Side-chain changes in a nanobody against a Halanaerobium helix-turn-helix protein

The target, a helix-turn-helix protein from Halanaerobium: MIPRQISVEDGMQECLRIGMKNRILYGLIYAEEIPMSIMADKLGVHPAEISRWCCEGKIPDKEVRKKIADYFKLPEQIIFWESNL

The starting nanobody, numbered sequentially along its chain: EVQLVESGGGLVQPGGSLRLSCTASGMLAIALLYGWYRQAPGNQRELAATINSNGLTAYADSVKGRFTISRDKNTVYLQMNSLKPEDTAVYYCHLFAADYNGEFEHYWGQGTQVTVSS

A model of the two together, with the target as the first chain:
Amino acid sequence: MIPRQISVEDGMQECLRIGMKNRILYGLIYAEEIPMSIMADKLGVHPAEISRWCCEGKIPDKEVRKKIADYFKLPEQIIFWESNL
Amino acid sequence: EVQLVESGGGLVQPGGSLRLSCTASGMLAIALLYGWYRQAPGNQRELAATINSNGLTAYADSVKGRFTISRDKNTVYLQMNSLKPEDTAVYYCHLFAADYNGEFEHYWGQGTQVTVSS
């Protein structure tokens, strides 16, 4: 079963193929229903960073984690649980 | 298709306790987060407590030490102790989950009123 198709400009197509390390963050972003480039702009990061967080489980710097938590109105430890924060 | 059924709200005096429960039903592939949000009149809906599929919990600062979230299978509970008038709100059960098509969505219950009145 394939999740909702991310457009080719979102940079997440390979991640869908190989699997997600942070499904909570991926799902939160997916539920926003906006292009990954727009989400990246809102967070002040390059879209490739978002792919690393969701796909590879990279944990962003504390300042970026705070932006993400503020945006989704959830604590960082919940959003990054699967990445072992 | 997915349904959240809440219960346990009511009227209580300050210092009292209530226990909310919420049972999820329907066809879901994976549930990631369960929670309780609340909305007082004139305010935005805000997180009170959340628990993930592995049991990690988080609370709003305003309820820490007084509220306890827990989960047993498809039912999530909120034990609310030492209630204060400022806890008066409609409490909504929340589920963040994916269906079998892989679409992630936020699901909400109908809300249950909690009133703390002296």
């Amino acid at each position: 079963m394939i999740p909702r198709q991310i457009s080719v400009e979102d940079g997440m197509q390979e991640c869908l193929r190989i699997g997600m390390k942070n499904r909570i963050l991926y799902g939160l972003i997916y539920a926003e229903e906006i292009p990954m480039s727009i989400m990246a702009d809102k967070l002040g990061v390059h879209p490739a960073e978002i792919s690393r967080w969701c796909c590879e489980g990279k944990i962003p710097d504390k300042e970026v984690r705070k932006k993400i938590a503020d945006y989704f109105k959830l604590p960082e430890q919940i959003i990054f649980w699967e990445s072992n924060l | 298709e997915v349904q959240l059924v809440e219960s346990g709200g009511g009227l209580v005096q300050p210092g009292g306790s209530l226990r909310l429960s919420c049972t999820a039903s329907g066809m879901l592939a994976i549930a990631l987060l369960y929670g309780w949000y609340r909305q007082a009149p004139g305010n935005q809906r805000e997180l009170a407590a959340t628990i993930n599929s592995n049991g990690l919990t988080a609370y709003a600062d305003s309820v820490k030490g007084r509220f306890t979230i827990s989960r047993d299978k498809n039912t999530v509970y909120l034990q609310m102790n030492s209630l204060k008038p400022e806890d008066t709100a409609v409490y909504y059960c929340h589920l963040f989950a994916a269906d079998y098509n892989g679409e992630f969505e936020h699901y909400w219950g109908q809300g249950t009123q909690v009133t703390v009145s002296s």

All structures and outcomes here are a model's predictions, and none was verified by experiment.

Trial 1. Changing leucine 56 to asparagine, in CDR2, gave a predicted gain and was carried forward. The leucine had lain against the target's Gln77, Ile78 and Trp81, whereas asparagine kept only Trp81. The binder's Leu33, Thr50 and Ala58 also reached that tryptophan, while Asn54 left it. A polar residue here may have let its neighbors settle closer.

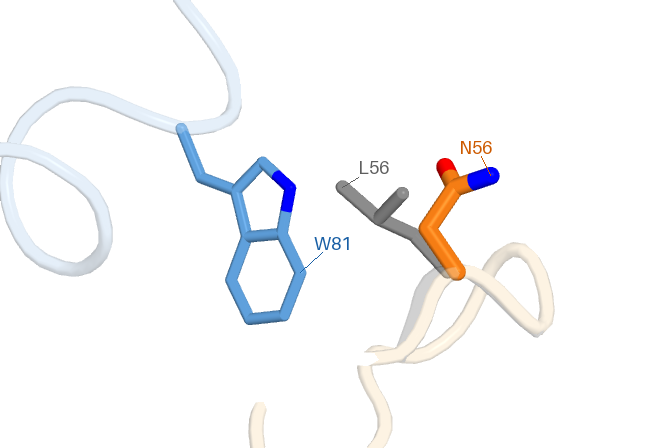
Leucine 56 to asparagine beside target Trp81, with the old binder overlaid on the new pose, the old side chain gray, the new orange and target residues blue. These views use one predicted model apiece and draw its polar contacts as dashes; the text follows the consensus of the predictions, so the two can differ.

Trial 2. The calculation favored phenylalanine 96 to leucine, in CDR3, and this became the working design. Both side chains rested on the target's helical Gly27 and Leu28, and the binder's Thr50 and Ala58 actually lost Trp81. The contacts did not explain the gain, though leucine may have fitted the helix surface more comfortably than a ring.

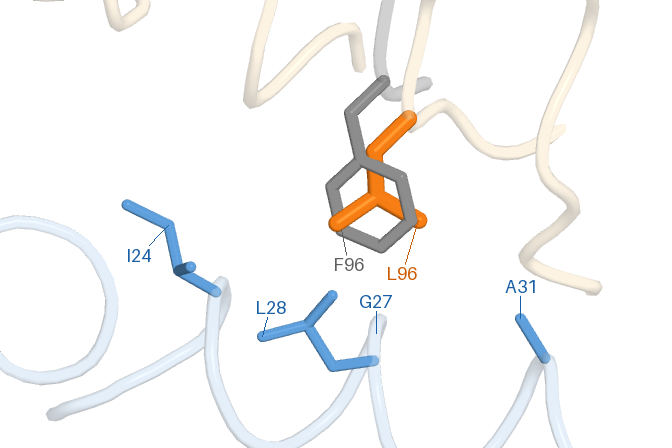
Phenylalanine 96 to leucine, with target Ile24, Gly27, Leu28 and Ala31.

Trial 3. Leucine 32 to phenylalanine, asparagine 52 to histidine, leucine 96 to valine and glutamate 103 to methionine together produced a large predicted loss. The original residues, spread over all three CDRs, had met the target from Arg23 to Tyr30 and grazed Trp81. The variant could not be placed reliably, and no one change could be blamed.

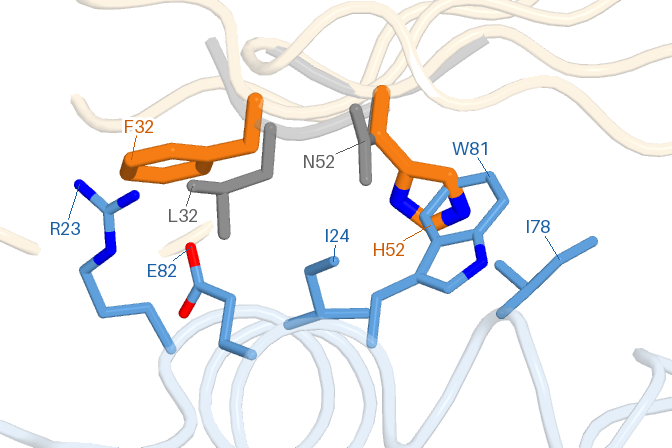
Leucine 32 to phenylalanine and asparagine 52 to histidine, overlaid on the earlier pose near target Arg23, Ile24 and Trp81.

Trial 4. Leucine 32 to arginine, in CDR1, was predicted to impair binding severely. Leucine had covered the target's Arg23 and Ile24, and without it no dependable pose emerged. Arginine probably sacrificed nonpolar packing while putting a positive charge beside another.

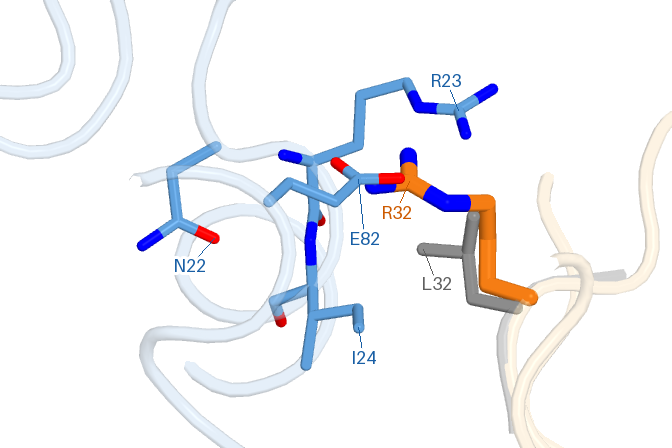
Leucine 32 to arginine, overlaid on the earlier pose near target Arg23 and Ile24.

Trial 5. Combining leucine 33 to serine, asparagine 52 to phenylalanine, alanine 58 to valine and histidine 106 to leucine was strongly disfavored by the calculation. The binder's Leu33 had bridged the target's Ile24 and Ile78, Ala58 had met Ile78, and the other two had made only light contact. Losing that greasy bridge was a plausible cause, but the pose was uncertain and the changes inseparable.

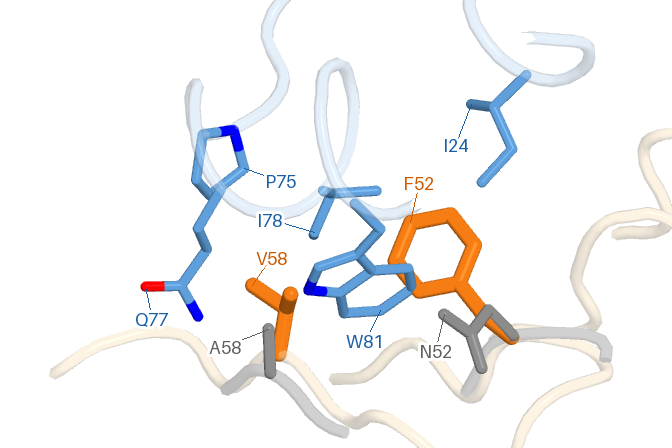
Asparagine 52 to phenylalanine and alanine 58 to valine, overlaid on the earlier pose near target Ile24, Ile78 and Trp81.

Trial 6. Alanine 58 to leucine, in CDR2, was predicted to destabilize the complex considerably. Leucine extended alanine's contact with the target's Ile78 to Gln77 and Trp81, and the binder's Ser53 gained a hydrogen bond to Arg23. However, the binder's Leu32 came off Ile24, and its Glu103 and Phe104 came off Tyr30. The local gains seemed to have shifted the nanobody at the expense of that helix.

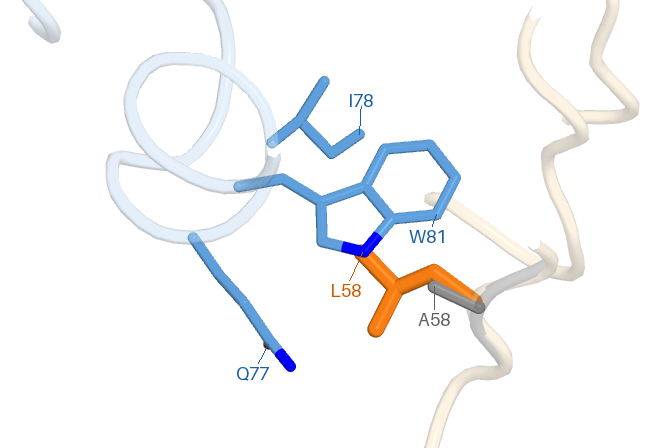
Alanine 58 to leucine, with the old binder overlaid on the new pose, beside target Gln77, Ile78 and Trp81.

Trial 7. A large predicted loss followed threonine 50 to leucine, in CDR2. Threonine had sat against the target's Ile78, and the variant's placement was unreliable. Although leucine suits an isoleucine partner chemically, there may have been too little room.

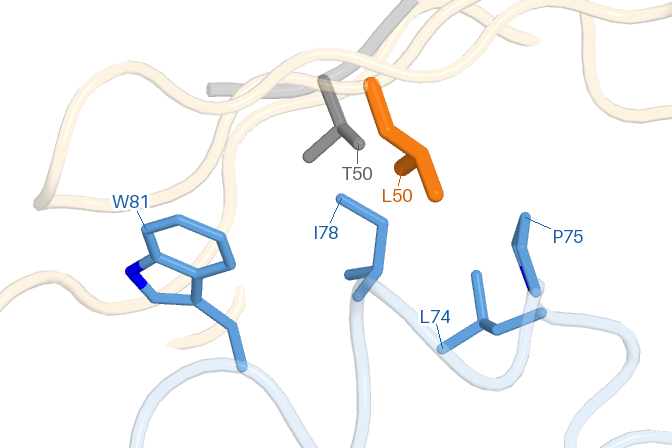
Threonine 50 to leucine, with target Leu74, Pro75, Ile78 and Trp81.

Trial 8. The calculation heavily disfavored leucine 33 to alanine, in CDR1. Leucine had joined the target's Ile24 and Ile78, which belong to separate helices, and the variant found no convincing pose. A methyl group was presumably too short to fill the hydrophobic space between them.

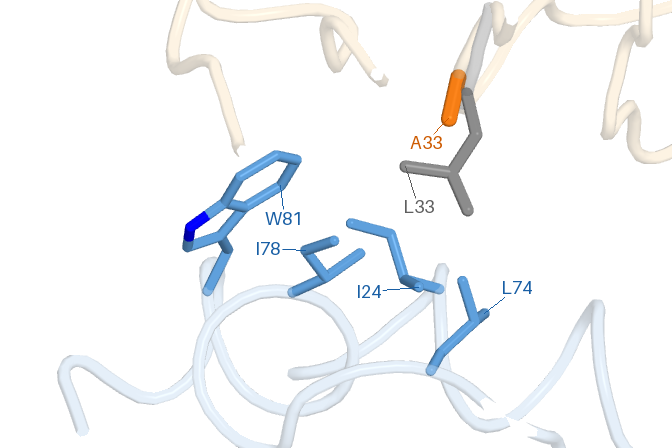
Leucine 33 to alanine, overlaid on the earlier pose near target Ile24 and Ile78.

Trial 9. Asparagine 52 to leucine, in CDR2, was predicted to weaken binding greatly. Asparagine had only brushed the target's Ile24 and Trp81, while leucine pressed against both and Ile78 too. The binder's Leu33 lost Ile78, suggesting that the newcomer competed with a more useful neighbor.

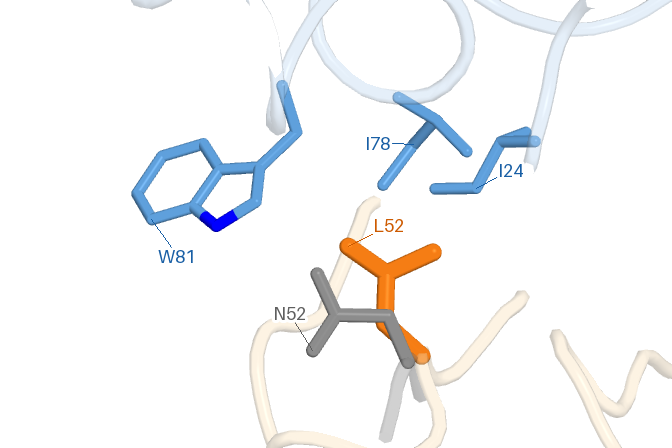
Asparagine 52 to leucine, with target Ile24, Ile78 and Trp81.

Trial 10. Four CDR3 changes, leucine 96 to methionine, glycine 102 to serine, phenylalanine 104 to arginine and glutamate 105 to phenylalanine, brought a large predicted loss. They removed a like-charge pairing between the binder's Glu105 and the target's Glu33, but also the ring that had covered the target's Tyr26, Gly27 and Tyr30. That ring may have mattered more, though with no reliable pose this remained a guess.

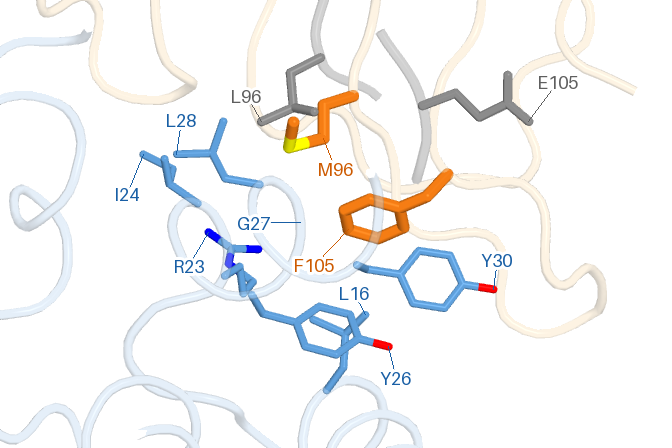
Leucine 96 to methionine and glutamate 105 to phenylalanine, with target Tyr26, Gly27, Leu28 and Tyr30.

Trial 11. Serine 53 to glycine, in CDR2, was disfavored by the calculation. Serine had grazed the target's Arg23, and glycine made no lasting contact. So light a touch hardly explained the loss, and added loop flexibility may have contributed.

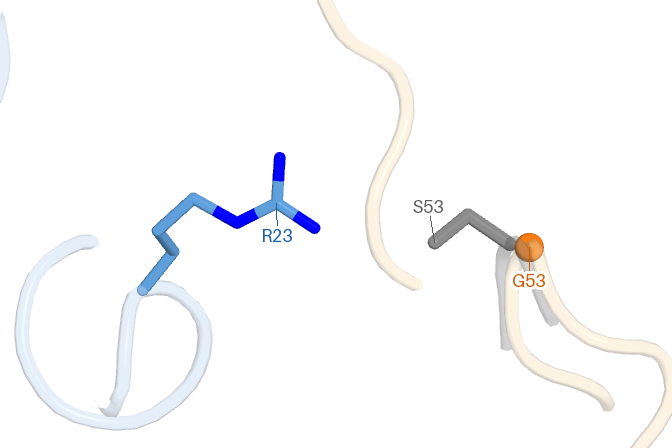
Serine 53 to glycine, with target Arg23.

Trial 12. Asparagine 56 to glycine, alanine 58 to phenylalanine, glutamate 105 to glycine and histidine 106 to tyrosine were together predicted to improve binding, and all entered the working design. In CDR2, Phe58 spread across the target's Pro75, Gln77, Ile78 and Trp81, while Gly56 only skimmed Trp81. In CDR3, Gly105 removed the acid near the target's Glu33, and Tyr106 firmed up a faint contact with Leu28. The framework joined in, with Tyr37 hydrogen-bonding to the target's Lys73 backbone and lying against Leu74, and Leu47 meeting Pro75. The binder's Thr50 and Glu103 loosened their packing on Ile78 and Tyr30, respectively. Broader aromatic contact and less repulsion were both plausible contributors, but neither was isolated.

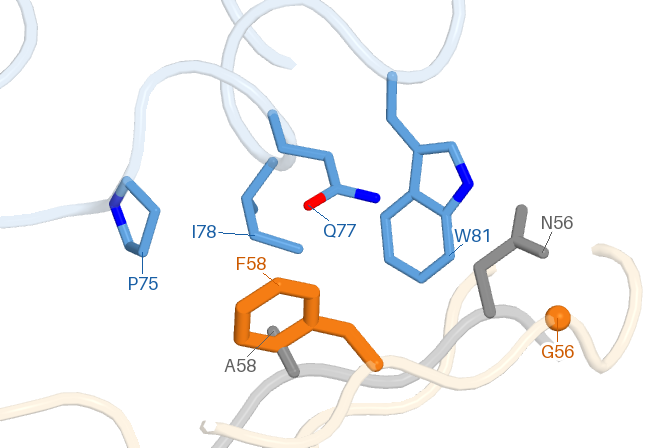
Alanine 58 to phenylalanine and asparagine 56 to glycine, with target Pro75, Gln77, Ile78 and Trp81.

Trial 13. Leucine 96 to valine was predicted to destabilize the complex severely. Leucine had by now been touching the target's Ile24 as well as Gly27 and Leu28, and valine gave no trustworthy pose. Since leucine had also bettered phenylalanine, the site seemed to need intermediate size, with valine falling short.

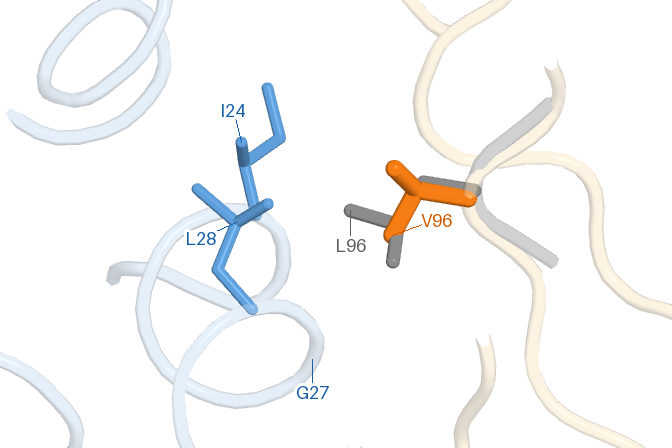
Leucine 96 to valine, with target Ile24, Gly27 and Leu28.

Trial 14. Returning glycine 56 to asparagine left predicted binding essentially unchanged, so glycine stayed. Asparagine restored closer contact with the target's Trp81 to no evident benefit. The glycine was therefore unlikely to have driven the gain in trial 12.

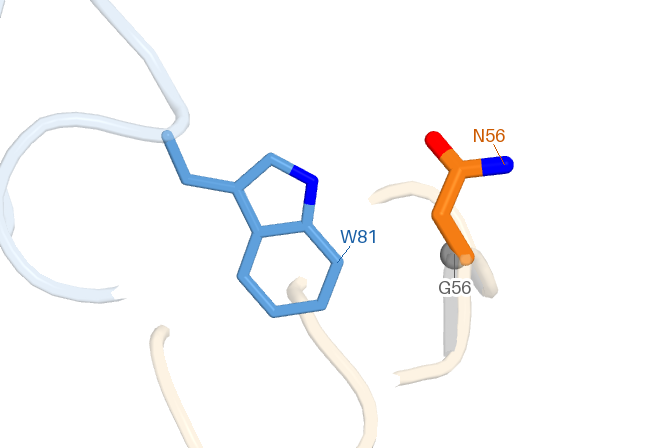
Glycine 56 to asparagine, with target Trp81.

Trial 15. Glutamate 103 to arginine, in CDR3, gave a predicted loss. Glutamate had been hydrogen-bonded to the target's Tyr30, which arginine scarcely reached. A carboxylate is a good acceptor for a tyrosine hydroxyl, and renewed contact between the binder's Thr50 and the target's Ile78 apparently did not compensate.

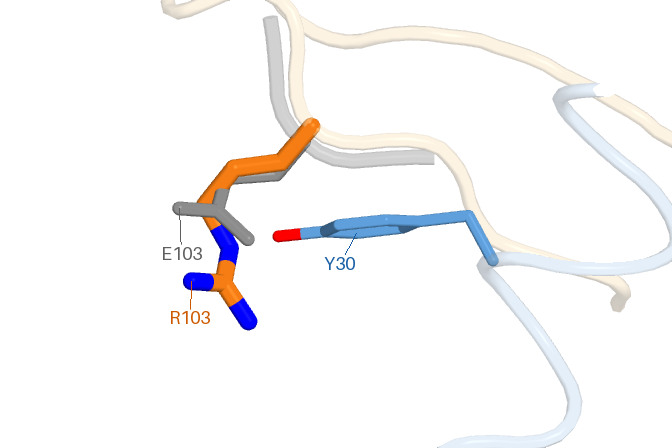
Glutamate 103 to arginine, with target Tyr30.

Trial 16. The calculation strongly disfavored glycine 56 to leucine. Leucine leaned on the target's Trp81, which glycine had hardly touched, but the binder's Phe58 lost that contact. As in trial 1, leucine here appeared to keep neighbors off the tryptophan.

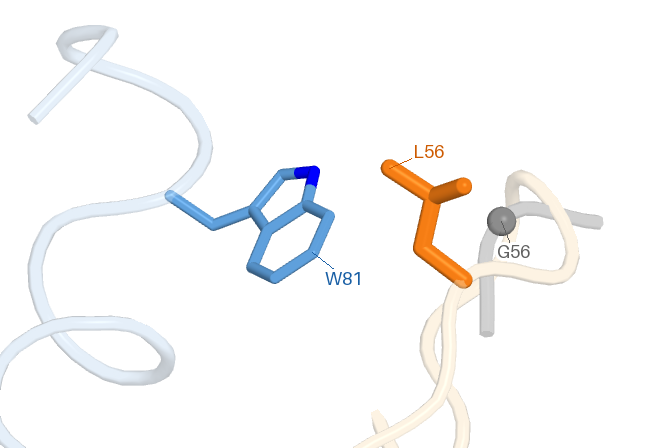
Glycine 56 to leucine, with target Trp81.

Trial 17. Threonine 50 to leucine, tried in the updated working design, was predicted to impair binding badly. Leucine turned a light touch on the target's Ile78 into close packing, and CDR3 gained contact with its Tyr30 and Ala31. Yet the binder's Tyr37 lost both its hydrogen bond and Leu74, and Phe58 lost Trp81. This supported the idea of crowding at position 50.

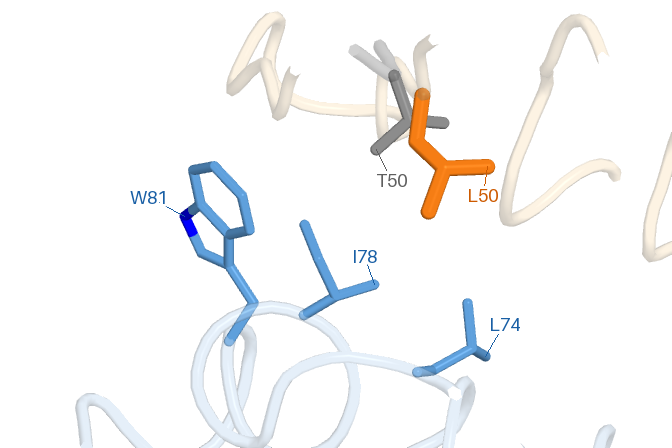
Threonine 50 to leucine, with target Leu74, Ile78 and Trp81.

Trial 18. Asparagine 52 to glutamate led to a large predicted loss. Asparagine had rested on the target's Trp81, and the variant could not be positioned with confidence. Charge near the target's Glu82 may have hurt, but neutral leucine had also fared poorly, suggesting a preference for a compact, uncharged polar group.

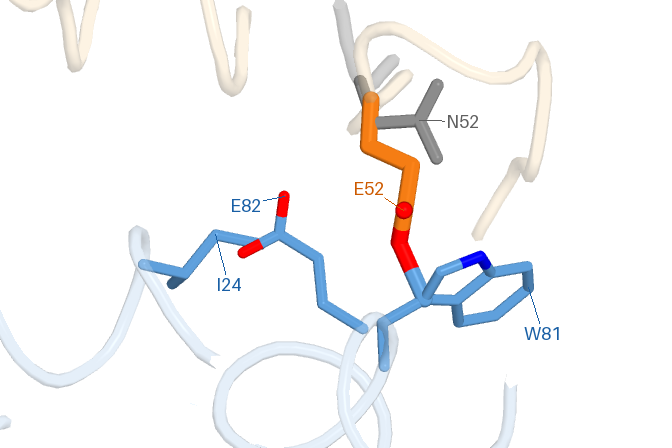
Asparagine 52 to glutamate, with target Ile24, Trp81 and Glu82.

Trial 19. Alanine 29 to serine, isoleucine 30 to aspartate, serine 53 to glycine and phenylalanine 58 to leucine were jointly predicted to destabilize the complex greatly. In CDR1, Ser29 stayed clear of the target, while Asp30 formed a salt bridge with its Arg23. Against that, the binder's Gly53 lost light contacts with Arg23 and Glu82, Leu58 missed Pro75, and Glu103 lost its hydrogen bond to Tyr30. Gly53 and Leu58 had each been disfavored earlier, so the salt bridge's own worth remained unknown.

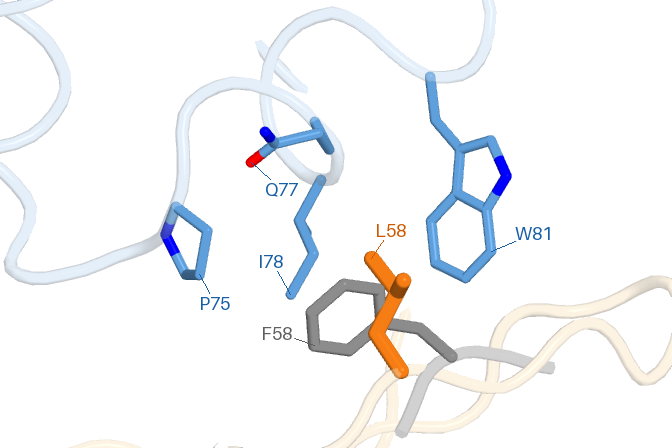
Phenylalanine 58 to leucine, with target Pro75, Gln77, Ile78 and Trp81.

The best design came from trial 12. It differed from the start by Gly56, Phe58, Leu96, Gly105 and Tyr106, had a confidently modelled interface and was predicted to bind far better.

Its sequence: EVQLVESGGGLVQPGGSLRLSCTASGMLAIALLYGWYRQAPGNQRELAATINSNGGTFYADSVKGRFTISRDKNTVYLQMNSLKPEDTAVYYCHLLAADYNGEFGYYWGQGTQVTVSS

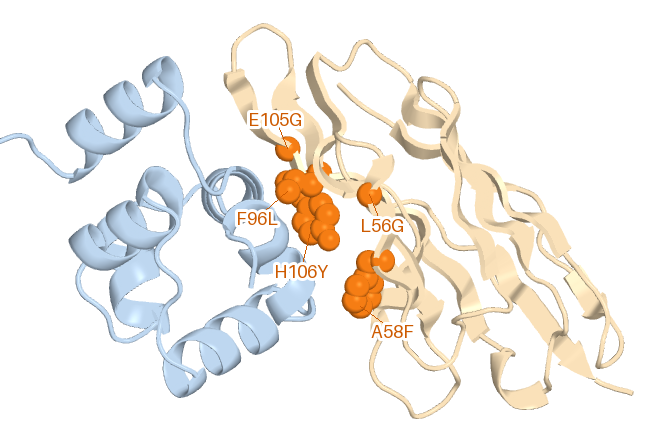
The final complex, with the target pale blue, the binder pale orange and side chains that differ from the start as orange spheres.

For this target, the predictions favored closely fitted nonpolar side chains across two neighboring surfaces. On the helix from Arg23 to Ala31, the binder's Leu32 covered Arg23 and Ile24, Leu96 lay over Gly27 and Leu28, and Leu33 bridged to Ile78 and Trp81. The binder's Phe104 and Tyr106 added aromatic cover, and Glu103 bonded to Tyr30. On the stretch from Lys73 to Trp81, the best design used Phe58 and the framework's Tyr37 and Leu47, although their separate contributions were not established.

Around that core, the calculation preferred small or polar binder residues: threonine at 50, asparagine at 52, serine at 53, and glycine or asparagine at 56. It disfavored leucine at 50, 52, 56 or 58, shortening Leu33 or Leu96, arginine at 32 or 103, and glutamate at 52. Extra contact tended to bring a predicted loss when it came at the cost of a neighbor's packing.